# A helical minibinder on an Enterococcus LytTR-type domain

The surface our binder covered was mostly loop, bordered by short stretches of strand and a helix, with aromatic and methionine side chains lying close to exposed arginines. It belonged to an HTH LytTR-type domain-containing protein from Enterococcus.

The target sequence: MRIVFKKNTQIKELSITVEKASKDEEVDQLLCYLNDYAQNEKILTIEKEGEIYKLPFVEILWIEVMGDYTSIYTDTTSLRVRKTLQSIEAKLPTNQFVRTSRHTLVNINKIKKIESSFSGTMSAILLNNQMIHVSRKYWQNMKQRILAND

The starting minibinder, 70 residues long: SLASFFAFLYFNLDTEEFLEIMRQFFPPDFMRRLRRFVEAGDEMDDDGEDEFMERLFRLISAELERQRNQ

Modelled complex:
Amino acid sequence: MRIVFKKNTQIKELSITVEKASKDEEVDQLLCYLNDYAQNEKILTIEKEGEIYKLPFVEILWIEVMGDYTSIYTDTTSLRVRKTLQSIEAKLPTNQFVRTSRHTLVNINKIKKIESSFSGTMSAILLNNQMIHVSRKYWQNMKQRILAND
Amino acid sequence: SLASFFAFLYFNLDTEEFLEIMRQFFPPDFMRRLRRFVEAGDEMDDDGEDEFMERLFRLISAELERQRNQ
């Protein structure tokens, strides 16, 4: 098997080309593995009431505990589940999601800006203009993570 | 304002780093009050933090006004 990287500036996403004389069982099995790999590394899978929900990480803006429930917010919808924030956080890539308080996780790539109040508190403004308060205990780690992702 | 800047410092530094900087600007009696105040904040949950930060801002503002009137 020969594996080659080719740069193509017209393509924004990773592209894999499989070449063989014909599309046989070996090729079909390889394509299946590659598709599973690509989906599993970029998707949050959550079971709710016997149903399975798949949420791409790139669609998630923030995650928040509200009473006994944890809500996962995207640009268009939300999913409310009876799971702890810690259990959901364990399924997320640590280079993309950061704690802002005991009750909240934010997608670093969805933060538009960070602003302060007159009393020194900090808020993250998301791309959809949602305001997320940042607790002092979490601010240093959050700041370090945002600056490292530049 | 200067009081907002000091409140921002508290938020951005650990408590002892903050107090060490503040010692350069404020007299010992205020620093004892300030230390007691921020130590109570270190024991707080997230839920009271907005009110705590506003009270910190007002505490520092009052001391700055007292110094200006000397």
């Amino acid at each position: 098997m020969r594996i080659v990287f080719k740069k193509n500036t017209q393509i924004k996403e990773l592209s894999i080309t499989v070449e063989k004389a014909s599309k046989d069982e070996e090729v079909d099995q390889l394509l299946c593995y590659l598709n599973d790999y690509a989906q599993n590394e970029k998707i949050l899978t959550i079971e709710k009431e016997g149903e399975i929900y798949k949420l791409p990480f790139v669609e998630i803006l923030w995650i928040e505990v509200m009473g006994d429930y944890t809500s996962i917010y995207t640009d268009t919808t939300s999913l409310r589940v009876r799971k702890t924030l810690q259990s959901i956080e364990a399924k997320l890539p640590t280079n993309q999601f950061v704690r802002t308080s005991r009750h909240t996780l934010v997608n670093i790539n969805k933060i538009k800006k960070i602003e302060s109040s007159f009393s020194g508190t900090m808020s993250a403004i998301l791309l959809n203009n949602q305001m997320i308060h940042v607790s002092r205990k979490y601010w240093q780690n959050m700041k370090q993570r945002i600056l490292a992702n530049d | 304002s200067l009081a907002s800047f000091f409140a921002f410092l508290y938020f951005n530094l650990d408590t002892e780093e903050f107090l060490e900087i503040m010692r350069q600007f404020f007299p010992p009696d205020f620093m004892r009050r300030l230390r007691r105040f921020v130590e109570a904040g270190d024991e707080m949950d997230d839920d009271g933090e907005d009110e705590f930060m506003e009270r910190l801002f007002r505490l520092i503002s009052a001391e700055l006004e007292r110094q200006r009137n000397q």

Every structure and binding effect here was computed, and none was measured.

At the start, the binder's helix 1 lay along target residues F118 to M122 and reached W139 and Q140. Its helix 4 ran from the target's R102, past S135, to F118. Binder residues Y10, L13, T15, D42 and E49 converged on the target's R136. Each mutant was built on the best design so far, the current lead, and compared with it.

## Around the F118 loop and R136

Swapped into the starting design, A7K and Y10L were predicted to impair binding severely. Binder A7 had rested against target S119, while Y10 had packed on R136 and hydrogen-bonded to it. Leucine lacks tyrosine's ring and hydroxyl, and lysine may have crowded alanine's place, but with no reliable model of the complex, neither could be singled out.

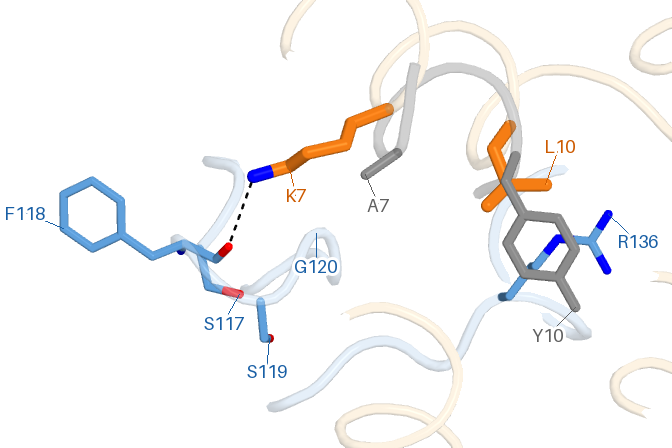
Y10L and A7K near target F118, S119 and R136, with old side chains gray, new ones orange and target residues blue. Throughout, dashed lines are the polar contacts of just the one model drawn; only those that persist from model to model count as bonds in the text.

F57Y was expected to leave binding about as it was. Either ring on helix 4 lay against target F118 and S119, and the added hydroxyl found no partner there. The starting design remained the lead.

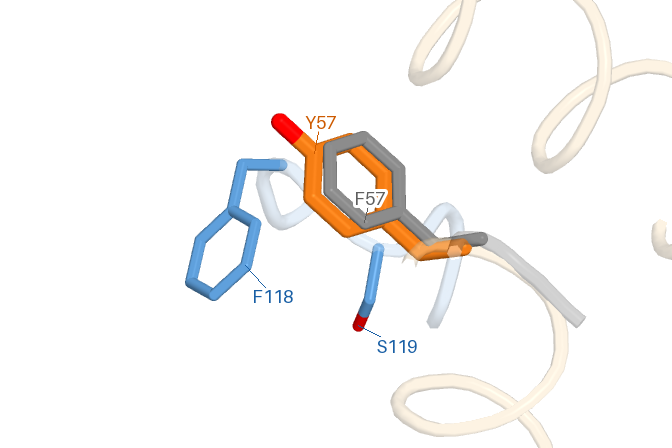
F57Y beside target F118 and S119.

For F11Y, the prediction was a looser binder than the current lead. On helix 1, F11 nestled among target G120, T121, M122, S135, R136 and W139. Tyrosine kept those contacts and added a hydrogen bond to the V134 backbone, while binder E54 lost touch with F118. Perhaps the bond did not repay the cost of burying a hydroxyl in this setting.

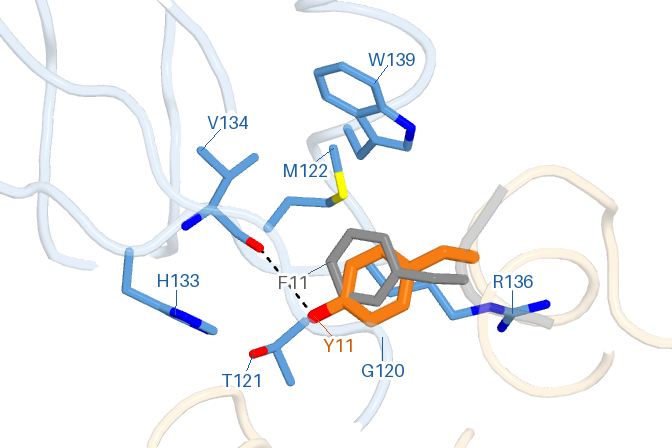
F11Y among target T121, M122, V134, R136 and W139.

## The R102 and S135 edge, and the middle of the site

Introduced together, A7S and D46E were predicted to boost binding. Serine met target S119 much as alanine had. On helix 4, glutamate kept aspartate's hydrogen bonds to S135 and the R102 backbone, and its longer chain also packed against S101, R102 and S135. That reach was a plausible source of the gain, though the replacements were not separated. Both were carried forward.

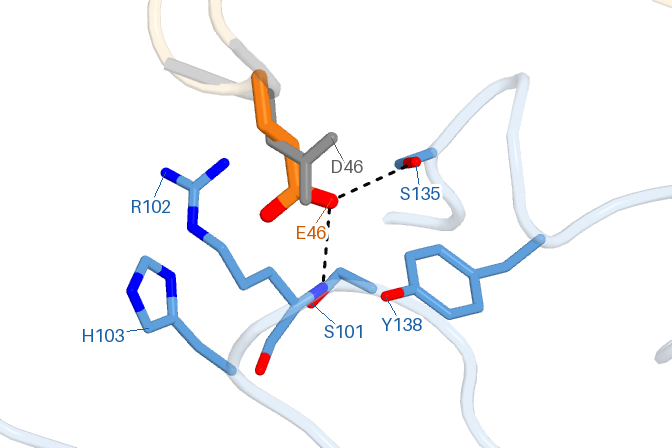
D46E beside target S101, R102 and S135.

Y10P with M53I was expected to weaken binding greatly, and no convincing pose emerged. Proline removed the ring that had met target R136 and probably distorted helix 1. On helix 4, branched isoleucine may also have fitted poorly where flexible methionine had lain along target S119, G120 and T121.

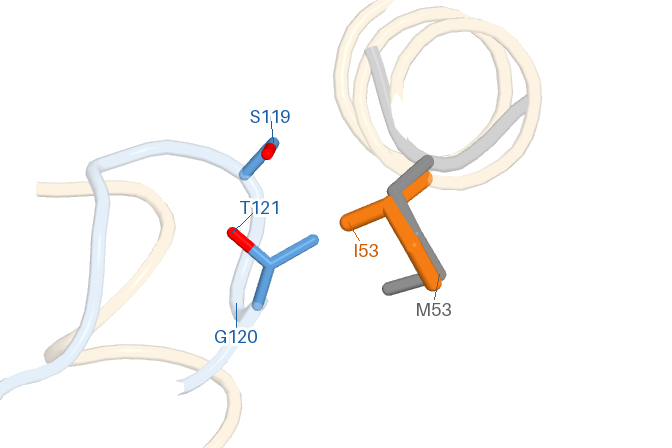
M53I, laid onto the earlier design's pose, near target S119, G120 and T121.

When F11Y was tried on the new lead, the modelled outcome was a far looser binder. Tyrosine preserved the ring's packing and hydrogen-bonded to the target backbone at both V134 and R136. Those contacts did not explain the loss, a reminder that extra hydrogen bonds need not mean a better design.

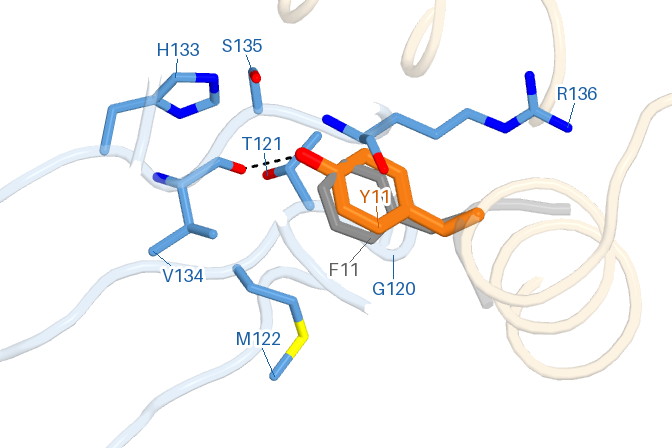
F11Y near target M122, V134, S135 and R136.

Placed in the current lead, D42Y, E49K and F57V were predicted to impair binding drastically, leaving no trustworthy pose. Binder D42 had formed a salt bridge with target R136, and E49 had hydrogen-bonded to H133 and the R136 backbone. Removing both acids and putting a positive charge beside arginine probably hurt, as might losing the ring against F118.

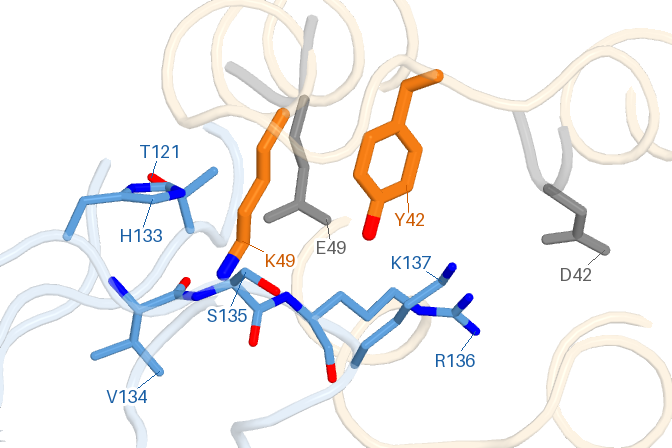
E49K and D42Y, laid onto the earlier design's pose, near target H133, S135 and R136.

## The W139 and H133 flanks

N12S was expected to make little difference to binding. At the end of helix 1, asparagine's hydrogen bonds to target W139 and K143 disappeared, as did binder E49's to H133, but the bond from the binder's backbone to Q140 survived. The asparagine side chain seemed dispensable, although the lead stayed unchanged.

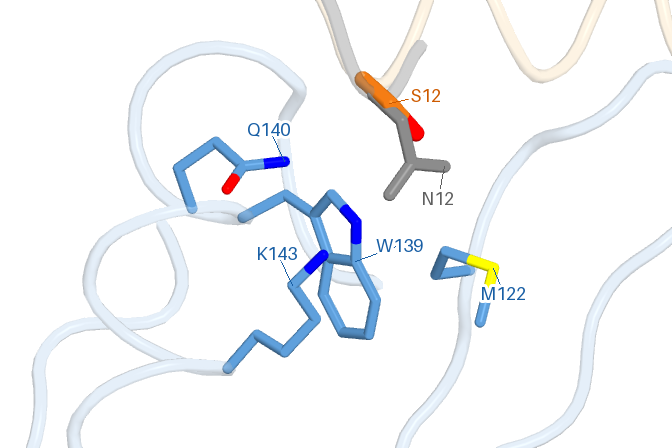
N12S beside target W139, Q140 and K143.

For D50I, the prediction was a tighter binder than the current lead. Aspartate on helix 4 had only grazed target T121 and H133, whereas isoleucine packed against H133. A charge with no good partner had apparently given way to useful nonpolar contact. This mutant became the lead.

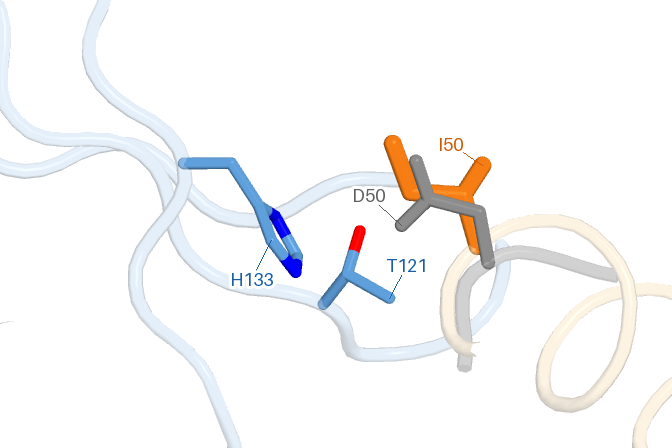
D50I beside target T121 and H133.

Swapped in together, S7A, E49D and I50A were predicted to impair binding sharply. Position 7 still touched target S119, and binder M53 picked up G120. However, the shorter acid at 49 lost its bond to H133 and its packing on S135 and R136, despite hydrogen-bonding to S135 and the R136 backbone. Alanine at 50 also fell short of H133, so helix 4 had probably lost too much reach.

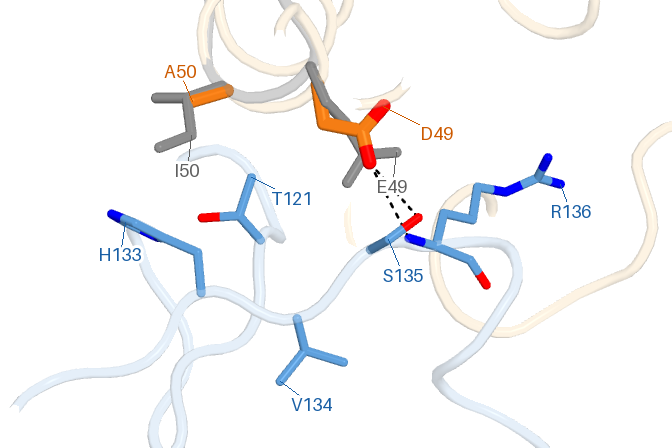
E49D and I50A near target H133, S135 and R136.

F11Y, N12S and F57Y together were expected to improve binding, and all three entered the lead. Binder Y11 now hydrogen-bonded to the target backbone at M122 and V134 and no longer packed on G120 or S135, while F8 gained contact with G120. S12 kept its backbone bond to Q140, and Y57 stayed on F118 and S119.

Alone, on earlier leads, none of these replacements had helped. The smaller neighbour at 12, or the isoleucine now at 50, may have let tyrosine settle differently, but no mutant isolated the cause.

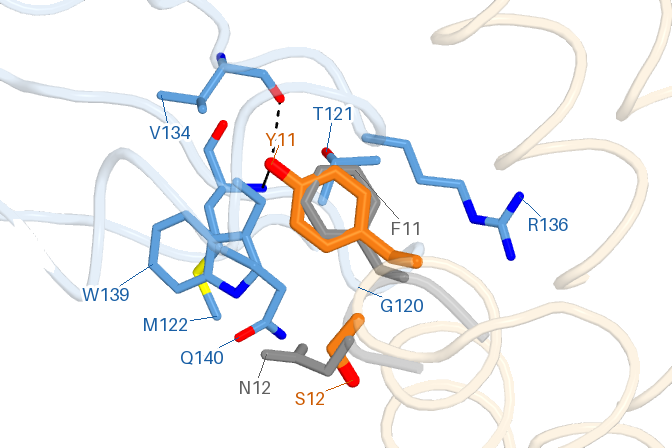
F11Y and N12S near target M122, V134, W139 and Q140.

## Along helices 1, 2 and 4

For T15I with Y57F, the computed outcome was a looser binder. Phenylalanine kept the packing on target F118 and S119. Isoleucine on helix 2, however, could not make threonine's hydrogen bond to R136, and binder Y10 lost a bond to that arginine too. Since the swap at 57 had earlier been neutral, the disturbed network around R136 was the likelier cause.

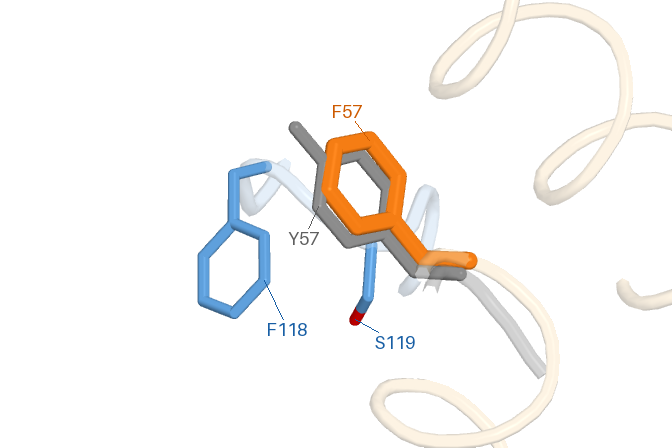
Y57F beside target F118 and S119.

Swapped into the current lead, E54Q was predicted to impair binding. Glutamine on helix 4 packed against target F118 just as glutamate had, so the local contact offered no explanation. Elsewhere, binder Y11 traded its bond to the M122 backbone for one to the R136 backbone, and F8 left G120. Removing the charge may have subtly reseated the binder.

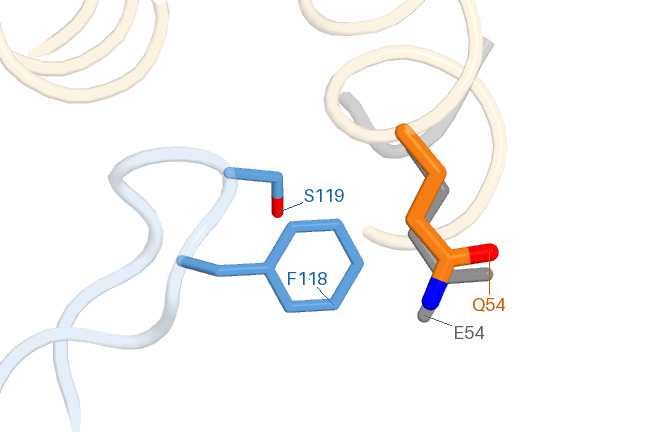
E54Q beside target F118 and S119.

Y11L with E49I was expected to weaken binding severely, and the complex could not be modelled with confidence. Leucine gave up the ring between target M122 and W139, along with its bonds to the target backbone. Isoleucine could not replace glutamate's hydrogen bonds to H133 and R136. Both sites probably needed more than nonpolar bulk.

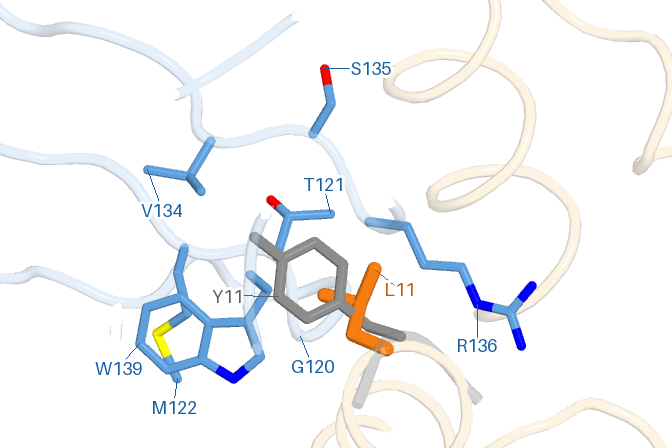
Y11L, laid onto the earlier design's pose, near target M122, V134, R136 and W139.

For S4F, Y11F and E46D, the prediction was again a looser binder. F4 packed against target S116, F118 and G120 but forfeited serine's hydrogen bond to the F118 backbone. F11 lost the hydroxyl's bonds, and D46 merely brushed S101, H103 and S135. Binder S7 gained a bond to the S119 backbone, which apparently did not offset those losses.

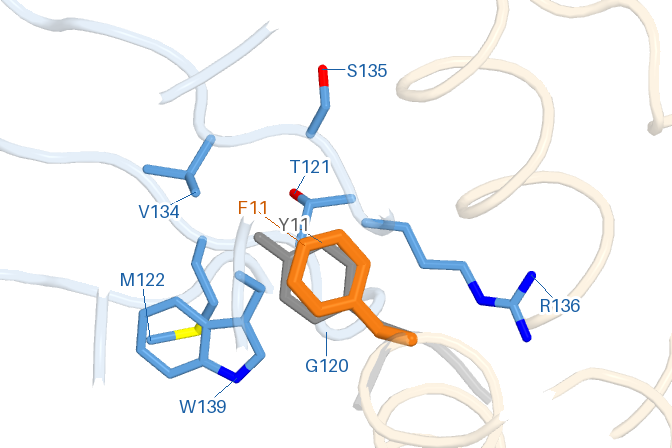
Y11F among target M122, V134, R136 and W139.

On its own in the current lead, E46L was predicted to impair binding. Leucine made no lasting contact where glutamate had bonded to target R102 and S135, and neighbouring binder D45 lost its salt bridge to R102. This edge seemed to need a hydrogen-bond acceptor with reach.

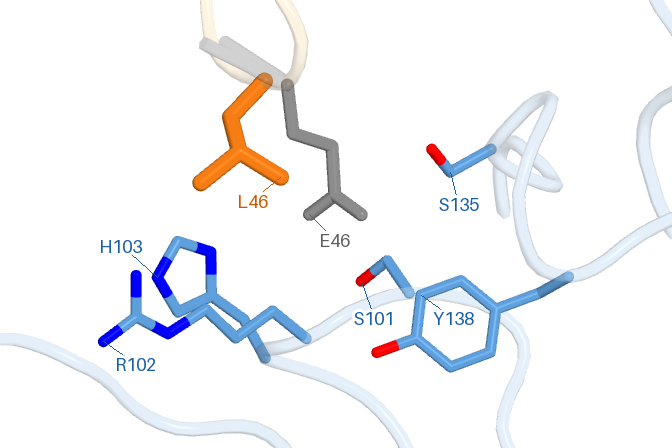
E46L near target S101, R102 and S135.

D45K, E46Q and M53R were expected to weaken binding greatly, and gave no dependable pose. Lysine reversed the charge facing target R102, glutamine neutralised the adjacent acid, and arginine put a charge where methionine had packed on T121. Repulsion from the target's arginines was a reasonable suspect, though the effects could not be separated.

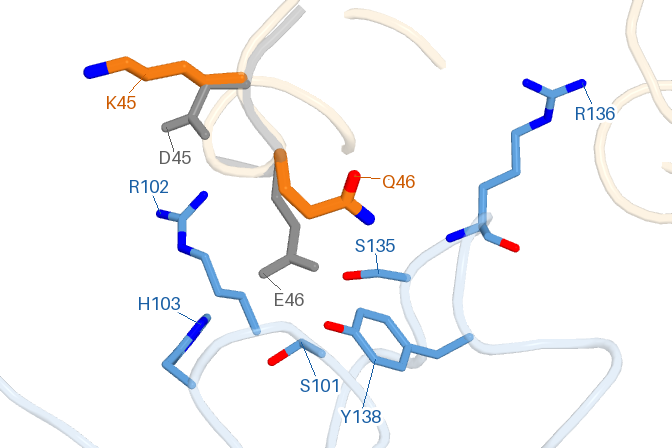
E46Q and D45K, laid onto the earlier design's pose, near target R102, S135 and R136.

For S4Y with I50Q, the modelled outcome was a far looser binder. Tyrosine exchanged serine's bond to the target's F118 backbone for one to S116, and packed on S116, F118 and G120. Glutamine left H133 and only skimmed T121, while binder D45 lost its salt bridge to R102. The new contacts at the tip of helix 1 apparently could not compensate.

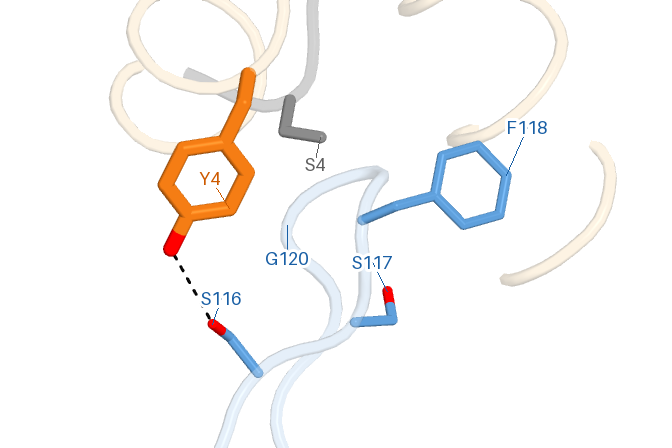
S4Y near target S116, F118 and G120.

## What this surface wanted

The best design overall carried A7S, F11Y, N12S, D46E, D50I and F57Y. It had a confidently modelled interface and was predicted to bind far better than the start.

Its sequence: SLASFFSFLYYSLDTEEFLEIMRQFFPPDFMRRLRRFVEAGDEMDEDGEIEFMERLYRLISAELERQRNQ

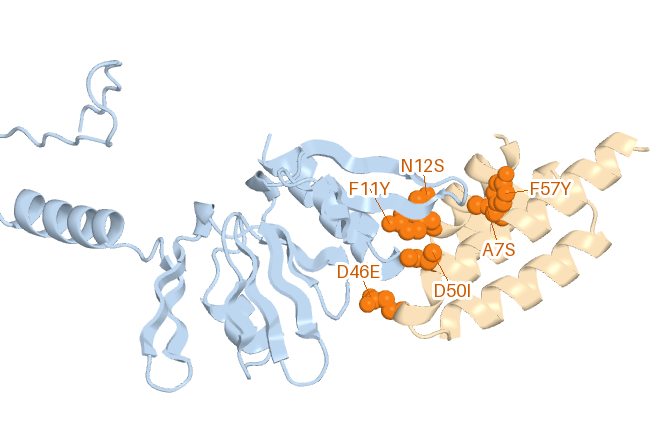
The final complex, with the target pale blue, the binder pale orange and the side chains that differ from the start as orange spheres.

The predictions favored an aromatic ring at binder position 11, between target M122 and W139, with tyrosine succeeding only alongside other replacements. They favored keeping Y10, T15, D42 and E49 as polar partners around target R136, and D45 with the longer acid E46 at the R102 edge. Nonpolar isoleucine suited position 50, against H133.

Along target F118 to T121, the favored design kept small residues at binder positions 4 and 7, methionine at 53, glutamate at 54 and an aromatic ring at 57. Position 12 tolerated asparagine or serine.

The things to avoid, judged mostly from combined replacements, were positive charges near the target's arginines, shorter side chains at 46, 49 and 50, bulky rings at 4, proline in helix 1, and nonpolar substitutes for the residues that hydrogen-bonded around R102 and R136.